# Changing a minibinder against nucleoid-associated protein DCX74_01205

Our target was the nucleoid-associated protein DCX74_01205, from Bacillota.

Target sequence: MNLQNMMMQARKMQKDIEKTKSELESKDYEGNSQFVTAVVSGNGKLKSINIDMEELASDDREILEDMVLVAVNNAIDKMEKDKEEKFGKYGQMFNGLM

Starting binder sequence: SEAEIARLEREYAAVMAEYREVRDEVLALQAQGHAAFHSPAGETPGERARREARQQELIDRTGELVMELRSIQRQLERARAQ

In silico complex, binder last:
Amino acid sequence: MNLQNMMMQARKMQKDIEKTKSELESKDYEGNSQFVTAVVSGNGKLKSINIDMEELASDDREILEDMVLVAVNNAIDKMEKDKEEKFGKYGQMFNGLM
Amino acid sequence: SEAEIARLEREYAAVMAEYREVRDEVLALQAQGHAAFHSPAGETPGERARREARQQELIDRTGELVMELRSIQRQLERARAQ
């Protein structure tokens, strides 16, 4: 294997990683708890919260706050899972080259 | 009656206590998943699947408890309006 082939393989890998990063950063991830839906982008920003609740009793503040936390964390979990699934193959490739 | 109101208030407190215990476990499992994502050791696929399944089960349980709390609250509102 000559130096030019190694350089081409490295550039291809770099392009693949940048493509995967771009694709993941453009995705949205939805998390749910009972009456709350949260959407987080692949770049880690909270994009939206929807509360599907016709009424709130005076004592619902704690429950609502909890459900928002759970929904947002659920969306983040999905984002992290997708990143691990997509970037896991590059870790395997990188380790094989070393 | 006052006895009915007192009973409903005790029942509400008991259900709310269970809700808080389950809610705390959901948040702890979510923190565990986040820590695993940032850890060199991580989680095996089997460990992740078990954590995710338990997490979803407990999230569903919090929903059931919230519905119970809402039912008790409506009963309290009716009892207090008498």
């Amino acid at each position: 294997m000559n130096l030019q082939n190694m350089m081409m393989q490295a550039r291809k890998m770099q392009k693949d990683i940048e493509k995967t990063k771009s694709e993941l950063e453009s995705k949205d991830y939805e998390g749910n708890s009972q009456f709350v839906t949260a959407v987080v982008s692949g770049n880690g920003k909270l994009k939206s919260i929807n509360i599907d609740m016709e009424e709130l009793a005076s004592d619902d503040r704690e429950i609502l706050e909890d459900m928002v936390l759970v929904a947002v964390n659920n969306a983040i979990d999905k984002m992290e899972k997708d990143k691990e699934e997509k970037f896991g193959k590059y870790g395997q490739m990188f380790n094989g080259l070393m | 009656s006052e006895a009915e109101i007192a009973r409903l208030e005790r029942e509400y407190a008991a259900v709310m206590a269970e809700y808080r215990e389950v809610r705390d476990e959901v948040l702890a499992l979510q923190a565990q998943g986040h820590a695993a994502f940032h850890s060199p050791a991580g989680e095996t696929p089997g460990e992740r699947a078990r954590r995710e399944a338990r997490q979803q089960e407990l999230i569903d349980r919090t929903g059931e408890l919230v519905m119970e709390l809402r039912s008790i609250q409506r009963q309290l509102e009716r009892a207090r309006a008498q």

Nothing was measured in a lab: every structure and outcome here is a computed prediction.

## Y19I

Provided Y19I was present, the binder's predicted hold on the target loosened. In the binder's first helix, Y19 had rested against target I63, D66 and M67 and hydrogen-bonded to D66. Isoleucine reached only I63, and binder Q55 also lost its hydrogen bond to target D77. Tyrosine's reach and hydroxyl probably both mattered, and the starting design was kept.

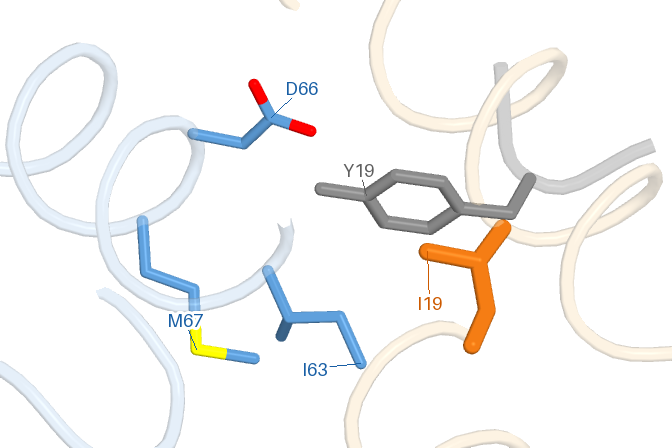
Binder change Y19I, with the old side chain gray, the new one orange, and target I63, D66 and M67 blue. Each close-up shows one of several predicted models, with close polar atoms joined by dashes; a bond that most other predictions lack is treated as absent in the text.

## Q30V and G33H

Once Q30V and G33H were made, the modelled interaction was undermined. Binder Q30, in the first helix, had hydrogen-bonded to target N73 and the backbone of V70, which a valine side chain cannot do. The new histidine bonded to target D77, but binder V26 lost its packing against target V70, as did binder F37 against target K83. The losses apparently outweighed the gain, and neither change was kept.

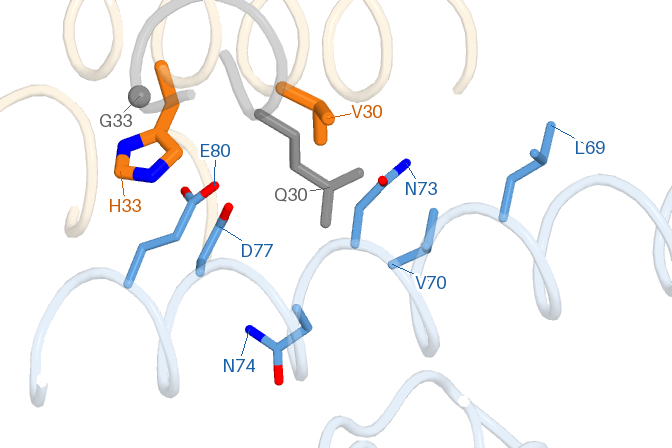
Q30V and G33H near target V70, N73, D77 and E80.

## Q30T and H34Y

When Q30T and H34Y were introduced into the starting design, predicted binding declined. Threonine is polar but shorter than glutamine, and it made neither of Q30's hydrogen bonds. One turn along, tyrosine gave up H34's bond to target E80 and found no stable partner. Binder F37 and Q55 lost contacts too. We cannot divide the blame, and both changes were dropped.

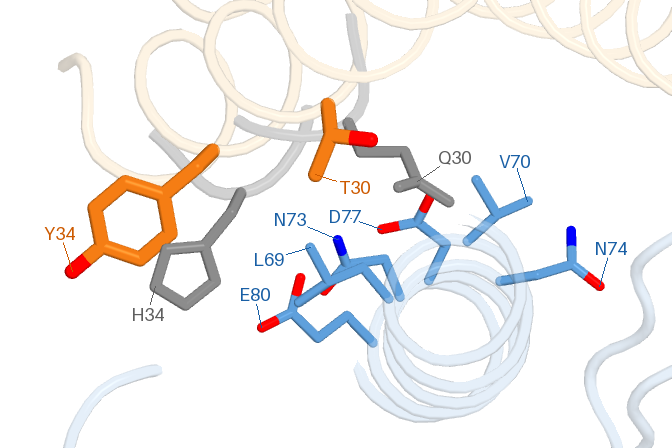
Q30T and H34Y alongside target V70, N73, D77 and E80.

## V26I and F37R

Put simply, V26I and F37R made this binder stick more tightly in the prediction. Both sat in the first helix. Isoleucine leaned on target V70, as valine had. Where phenylalanine had lain against target E80 and K83, arginine kept E80 and formed salt bridges with D77 and E84, a plausible match for this acidic patch.

Elsewhere, binder L27, Q30 and I59 gained contacts with target L69, N74 and S33, respectively, while binder H34 and Q55 lost hydrogen bonds. The credit belonged to the pair, and this variant became the best design so far.

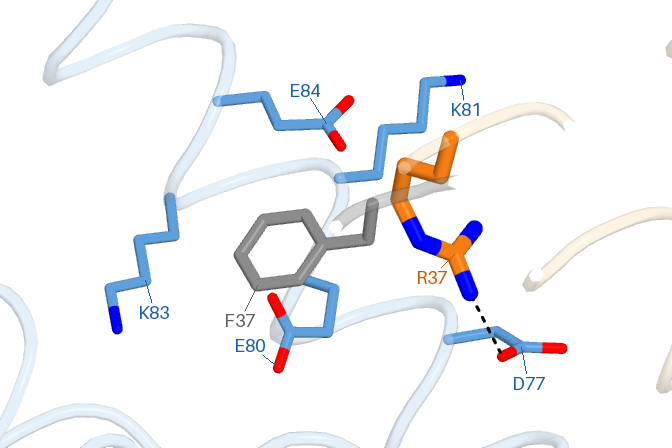
F37R with target D77, E80, K83 and E84.

## L69Y

Provided L69Y was present, the binder's computed hold tightened. In the second helix, leucine had only grazed target I63. Tyrosine settled against it and hydrogen-bonded to target D60, although binder Y19 lost touch with target M67. A ring with a polar tip seemed to suit a spot where nonpolar and acidic residues met. This change was carried forward too.

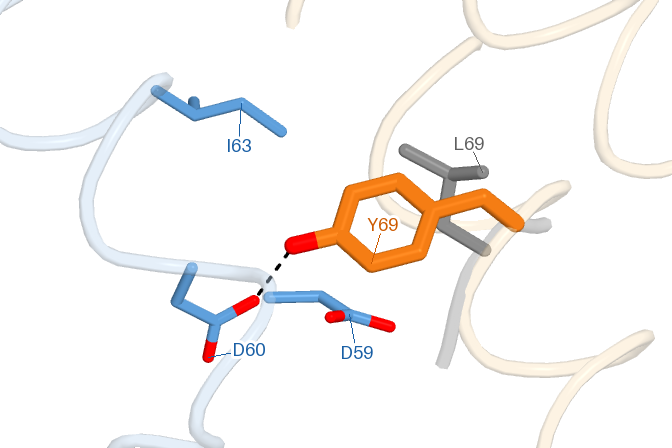
L69Y beside target D59, D60 and I63.

## R20H

Once R20H was made, the predicted interaction was preserved, much as in the best design so far. On the first helix, a salt bridge to target E62 became a hydrogen bond, suggesting that a full positive charge was dispensable here. With no clear gain, arginine stayed.

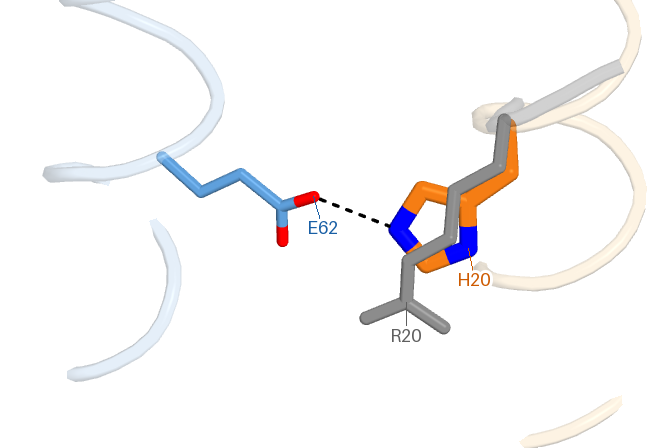
R20H next to target E62.

## R48I

When R48I was introduced, modelled binding held steady. Arginine in the second helix had sat near target K81, positive beside positive. Isoleucine removed that pairing and hardly met the lysine, while binder E52 regained a salt bridge to it. The tidier charges brought no evident benefit, and the change was not kept.

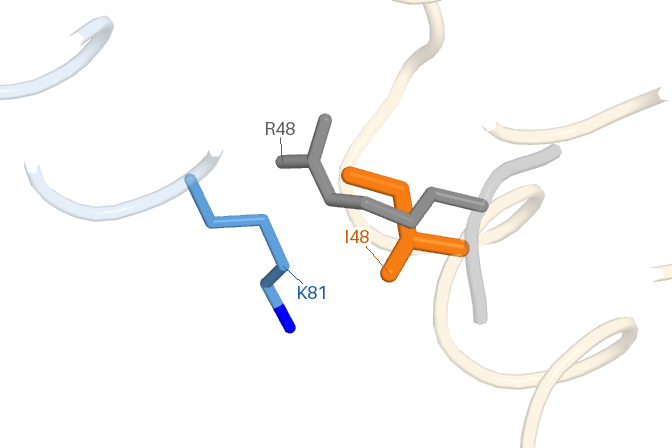
R48I next to target K81.

## Q30R and V66L

Put simply, with Q30R and V66L the binder was predicted to stick far less tightly. Binder Q30 had been hydrogen-bonding to target N73, N74 and the V70 backbone, while binder V66, in the second helix, lay against target F35 and I63. This variant could not be placed reliably on the target, so there were no new contacts to interpret. Disrupting the glutamine's bonds would fit the earlier variants, but leucine could have contributed. Both were discarded.

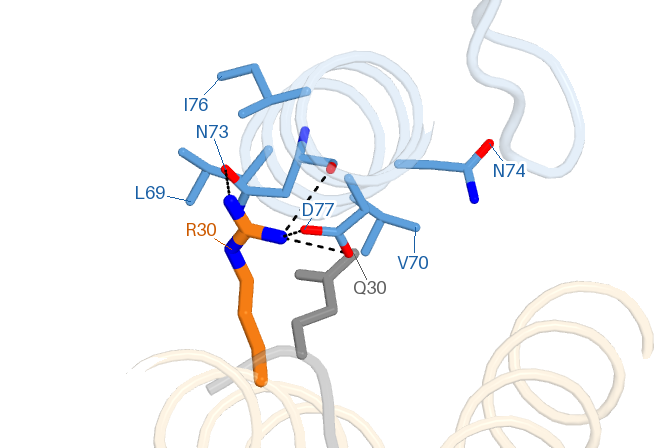
Q30R among target V70, N73, N74 and D77.

## Q55N and V66I

With Q55N and V66I present, the binder's expected hold stayed about the same. In the second helix, the shorter asparagine kept the hydrogen bond that glutamine was by now making to target N74. Isoleucine retained target F35 and I63 and added Q34. Extra contacts, here and elsewhere, did not translate into an advantage, and neither change was adopted.

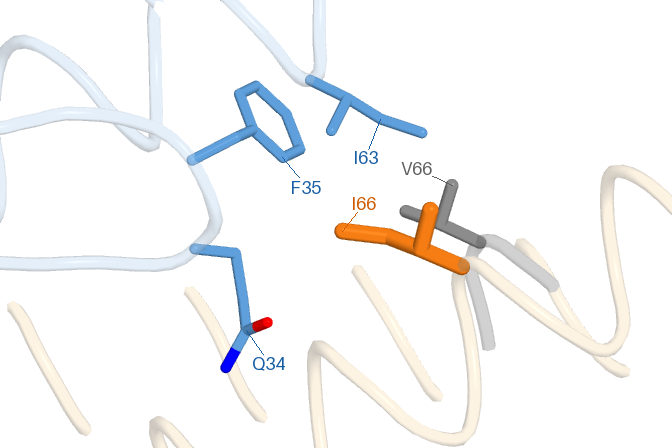
V66I with target Q34, F35 and I63.

## I26V and H34N

Once I26V and H34N were made, the computed interaction was weakened. The restored valine still touched target V70. Histidine had been only brushing target E80, and asparagine made no lasting contact. Nearby, binder R37 lost a salt bridge it had been making to target E80. That loss or valine's smaller surface may have mattered, but the contacts did not settle it. The binder kept I26 and H34.

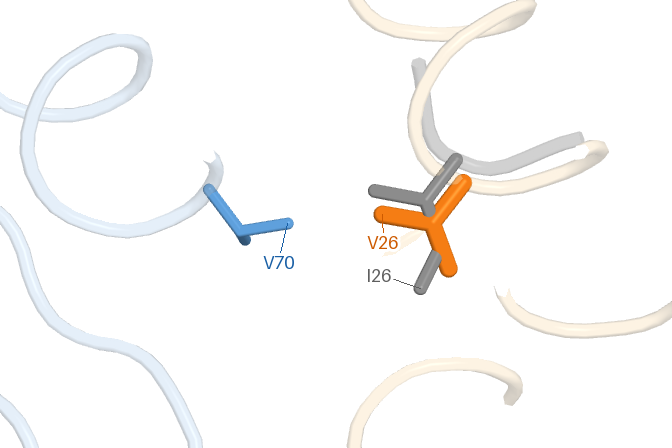
I26V beside target V70.

## R20N

When R20N was introduced into the best design so far, predicted binding barely moved. The salt bridge to target E62 vanished with nothing in its place. As with histidine, the bridge looked expendable, perhaps because binder R23 also paired with that glutamate. The change was set aside.

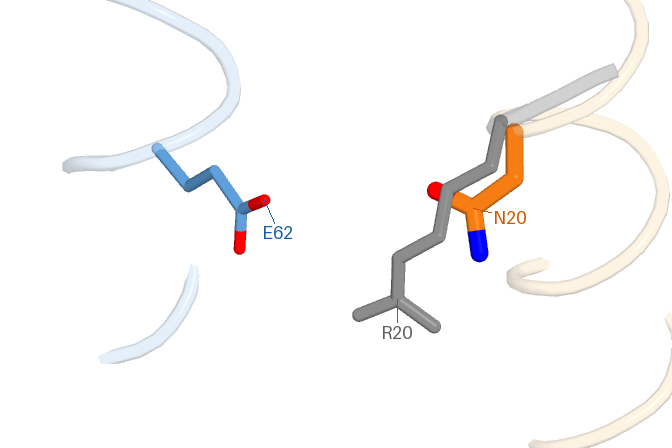
R20N near target E62.

## V66F and R70Q

Put simply, V66F and R70Q left the modelled binder sticking about as before. Phenylalanine kept target F35 and I63 and extended to M53 and D60. One turn along the second helix, glutamine gave up arginine's salt bridge to target D60. A gain may have cancelled a loss, or both changes may have mattered little. Neither went forward.

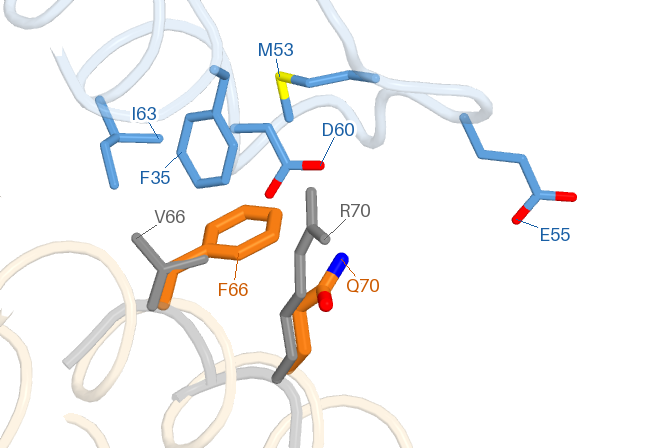
V66F and R70Q with target F35, M53, D60 and I63.

## R23H

With R23H present, the binder's predicted grip held. Arginine in the first helix had formed salt bridges with target E62 and D66, whereas histidine merely rested against D66. Binder V66 also lost contact with target I63. The contacts did not explain why this cost so little, though salt bridges exposed to water often contribute only modestly. Arginine was retained.

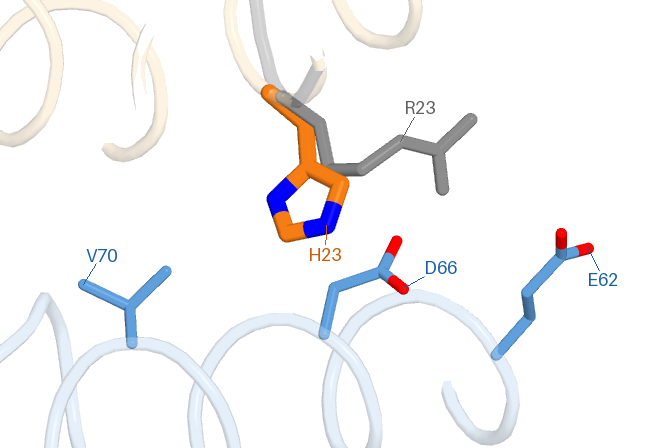
R23H near target E62, D66 and V70.

## Q73H

Once Q73H was made, the modelled interaction was essentially preserved. Glutamine, late in the second helix, had scarcely reached target D59, and histidine found no consistent partner. There was apparently little to lose and nothing gained, so the best design so far stood.

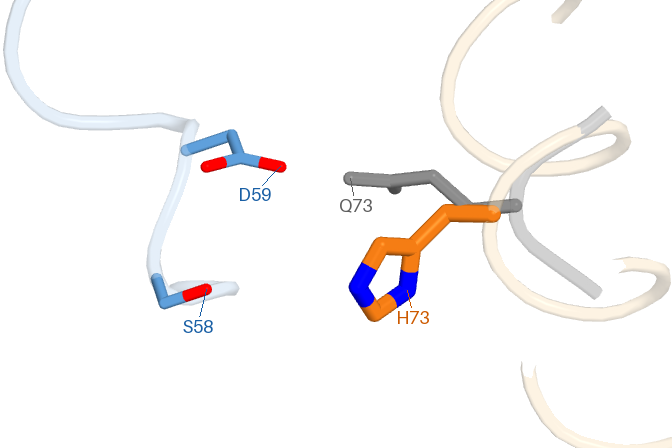
Q73H beside target S58 and D59.

## Q55E and I59V

When Q55E and I59V were introduced into the second helix, computed binding held steady. Glutamate kept the hydrogen bond to target N74 but put a negative charge near D77. Valine kept target S33 and traded isoleucine's packing against Q34 and V70 for a backbone hydrogen bond to Q34. Binder R48 and E52 gained salt bridges, while binder Q30 lost its bond to target N74. These shifts may have balanced out, and the pair was left behind.

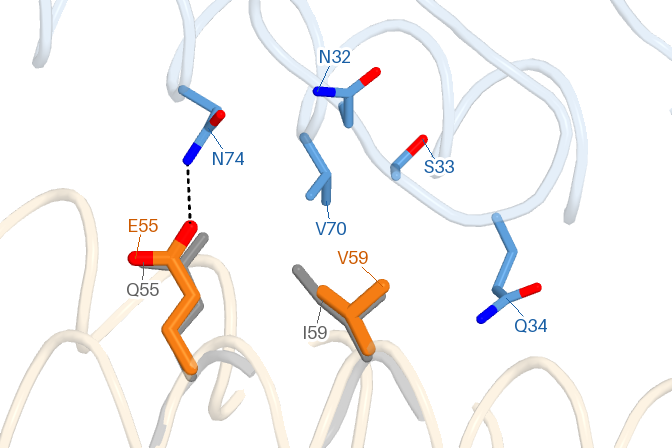
I59V and Q55E with target S33, Q34, V70 and N74.

## D60E

Put simply, D60E in the binder left it predicted to stick much as before. Both acids, projecting from the second helix, only skimmed target Q34, so the extra length seemed to reach nothing useful. Aspartate stayed.

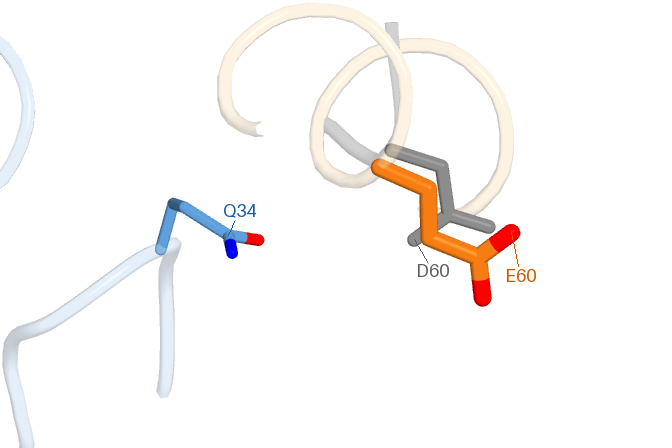
Binder change D60E near target Q34.

## R37Y and Q73R

Provided R37Y and Q73R were present, the binder's predicted hold tightened. Tyrosine surrendered arginine's salt bridges, then to target D77 and E80, and lay against E80 and E84. At the other end of the interface, where glutamine had hardly made contact, arginine pressed against target D59 and formed salt bridges with target D59 and D60.

Binder H34 regained its bond to target E80 and binder R70 bonded to the target's E54 backbone, while binder Q30 and Q55 lost their bonds to target N74. The new salt bridges offered a tempting explanation, but neither change was tested alone. Both were kept.

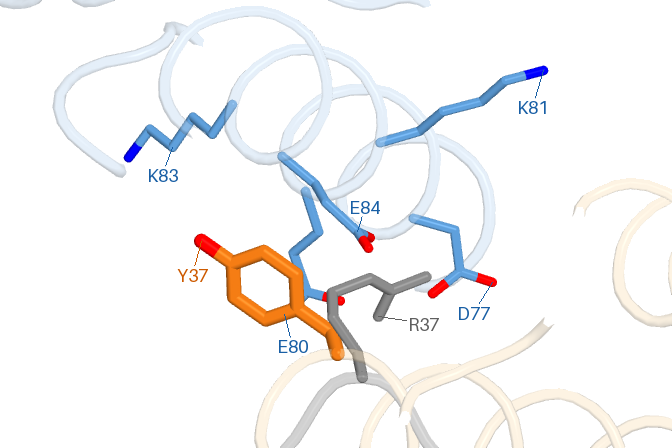
R37Y with target D77, E80 and E84.

## V26I, F37Y, L69Y and Q73R together

The best design overall carried these four changes from the start. It was predicted to bind far better, with a confidently modelled interface.

Final binder sequence: SEAEIARLEREYAAVMAEYREVRDEILALQAQGHAAYHSPAGETPGERARREARQQELIDRTGELVMEYRSIRRQLERARAQ

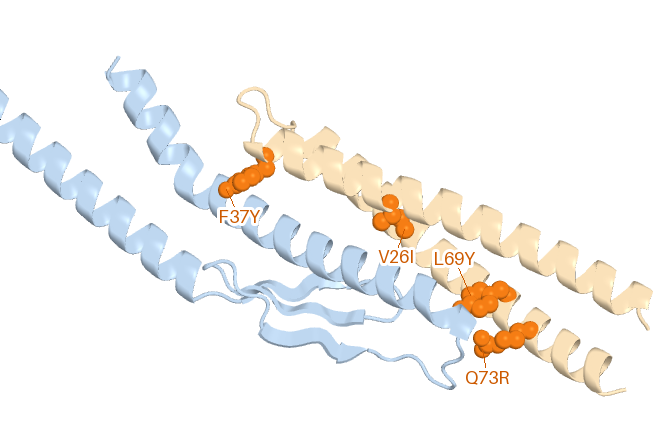
The whole final complex, with the target pale blue, the binder pale orange, and side chains that differ from the start as orange spheres.

So what did this target want? Along the binder's first helix, the predictions favored tyrosine at 19 against target I63, D66 and M67, a branched nonpolar residue at 26 against target V70, and glutamine at 30 bonding to target N73 and the V70 backbone. Histidine at 34 and tyrosine at 37 met the region around target E80, though arginine at 37 had also featured in an improvement.

Along the second helix, they favored nonpolar residues at 59 and 66 against the target's S33 to F35 loop, tyrosine at 69 spanning target I63 and D60, and arginine at 73 facing target D59 and D60. The tyrosines at 19 and 69 had the cleanest support, since each was tested by a single change.

The predictions argued against shrinking binder Y19 to isoleucine and, on evidence from paired changes, against replacing binder Q30 or H34. Binder positions 20, 23, 48 and 60 tolerated what was tried, a reminder that gaining or losing a salt bridge did not by itself decide predicted binding.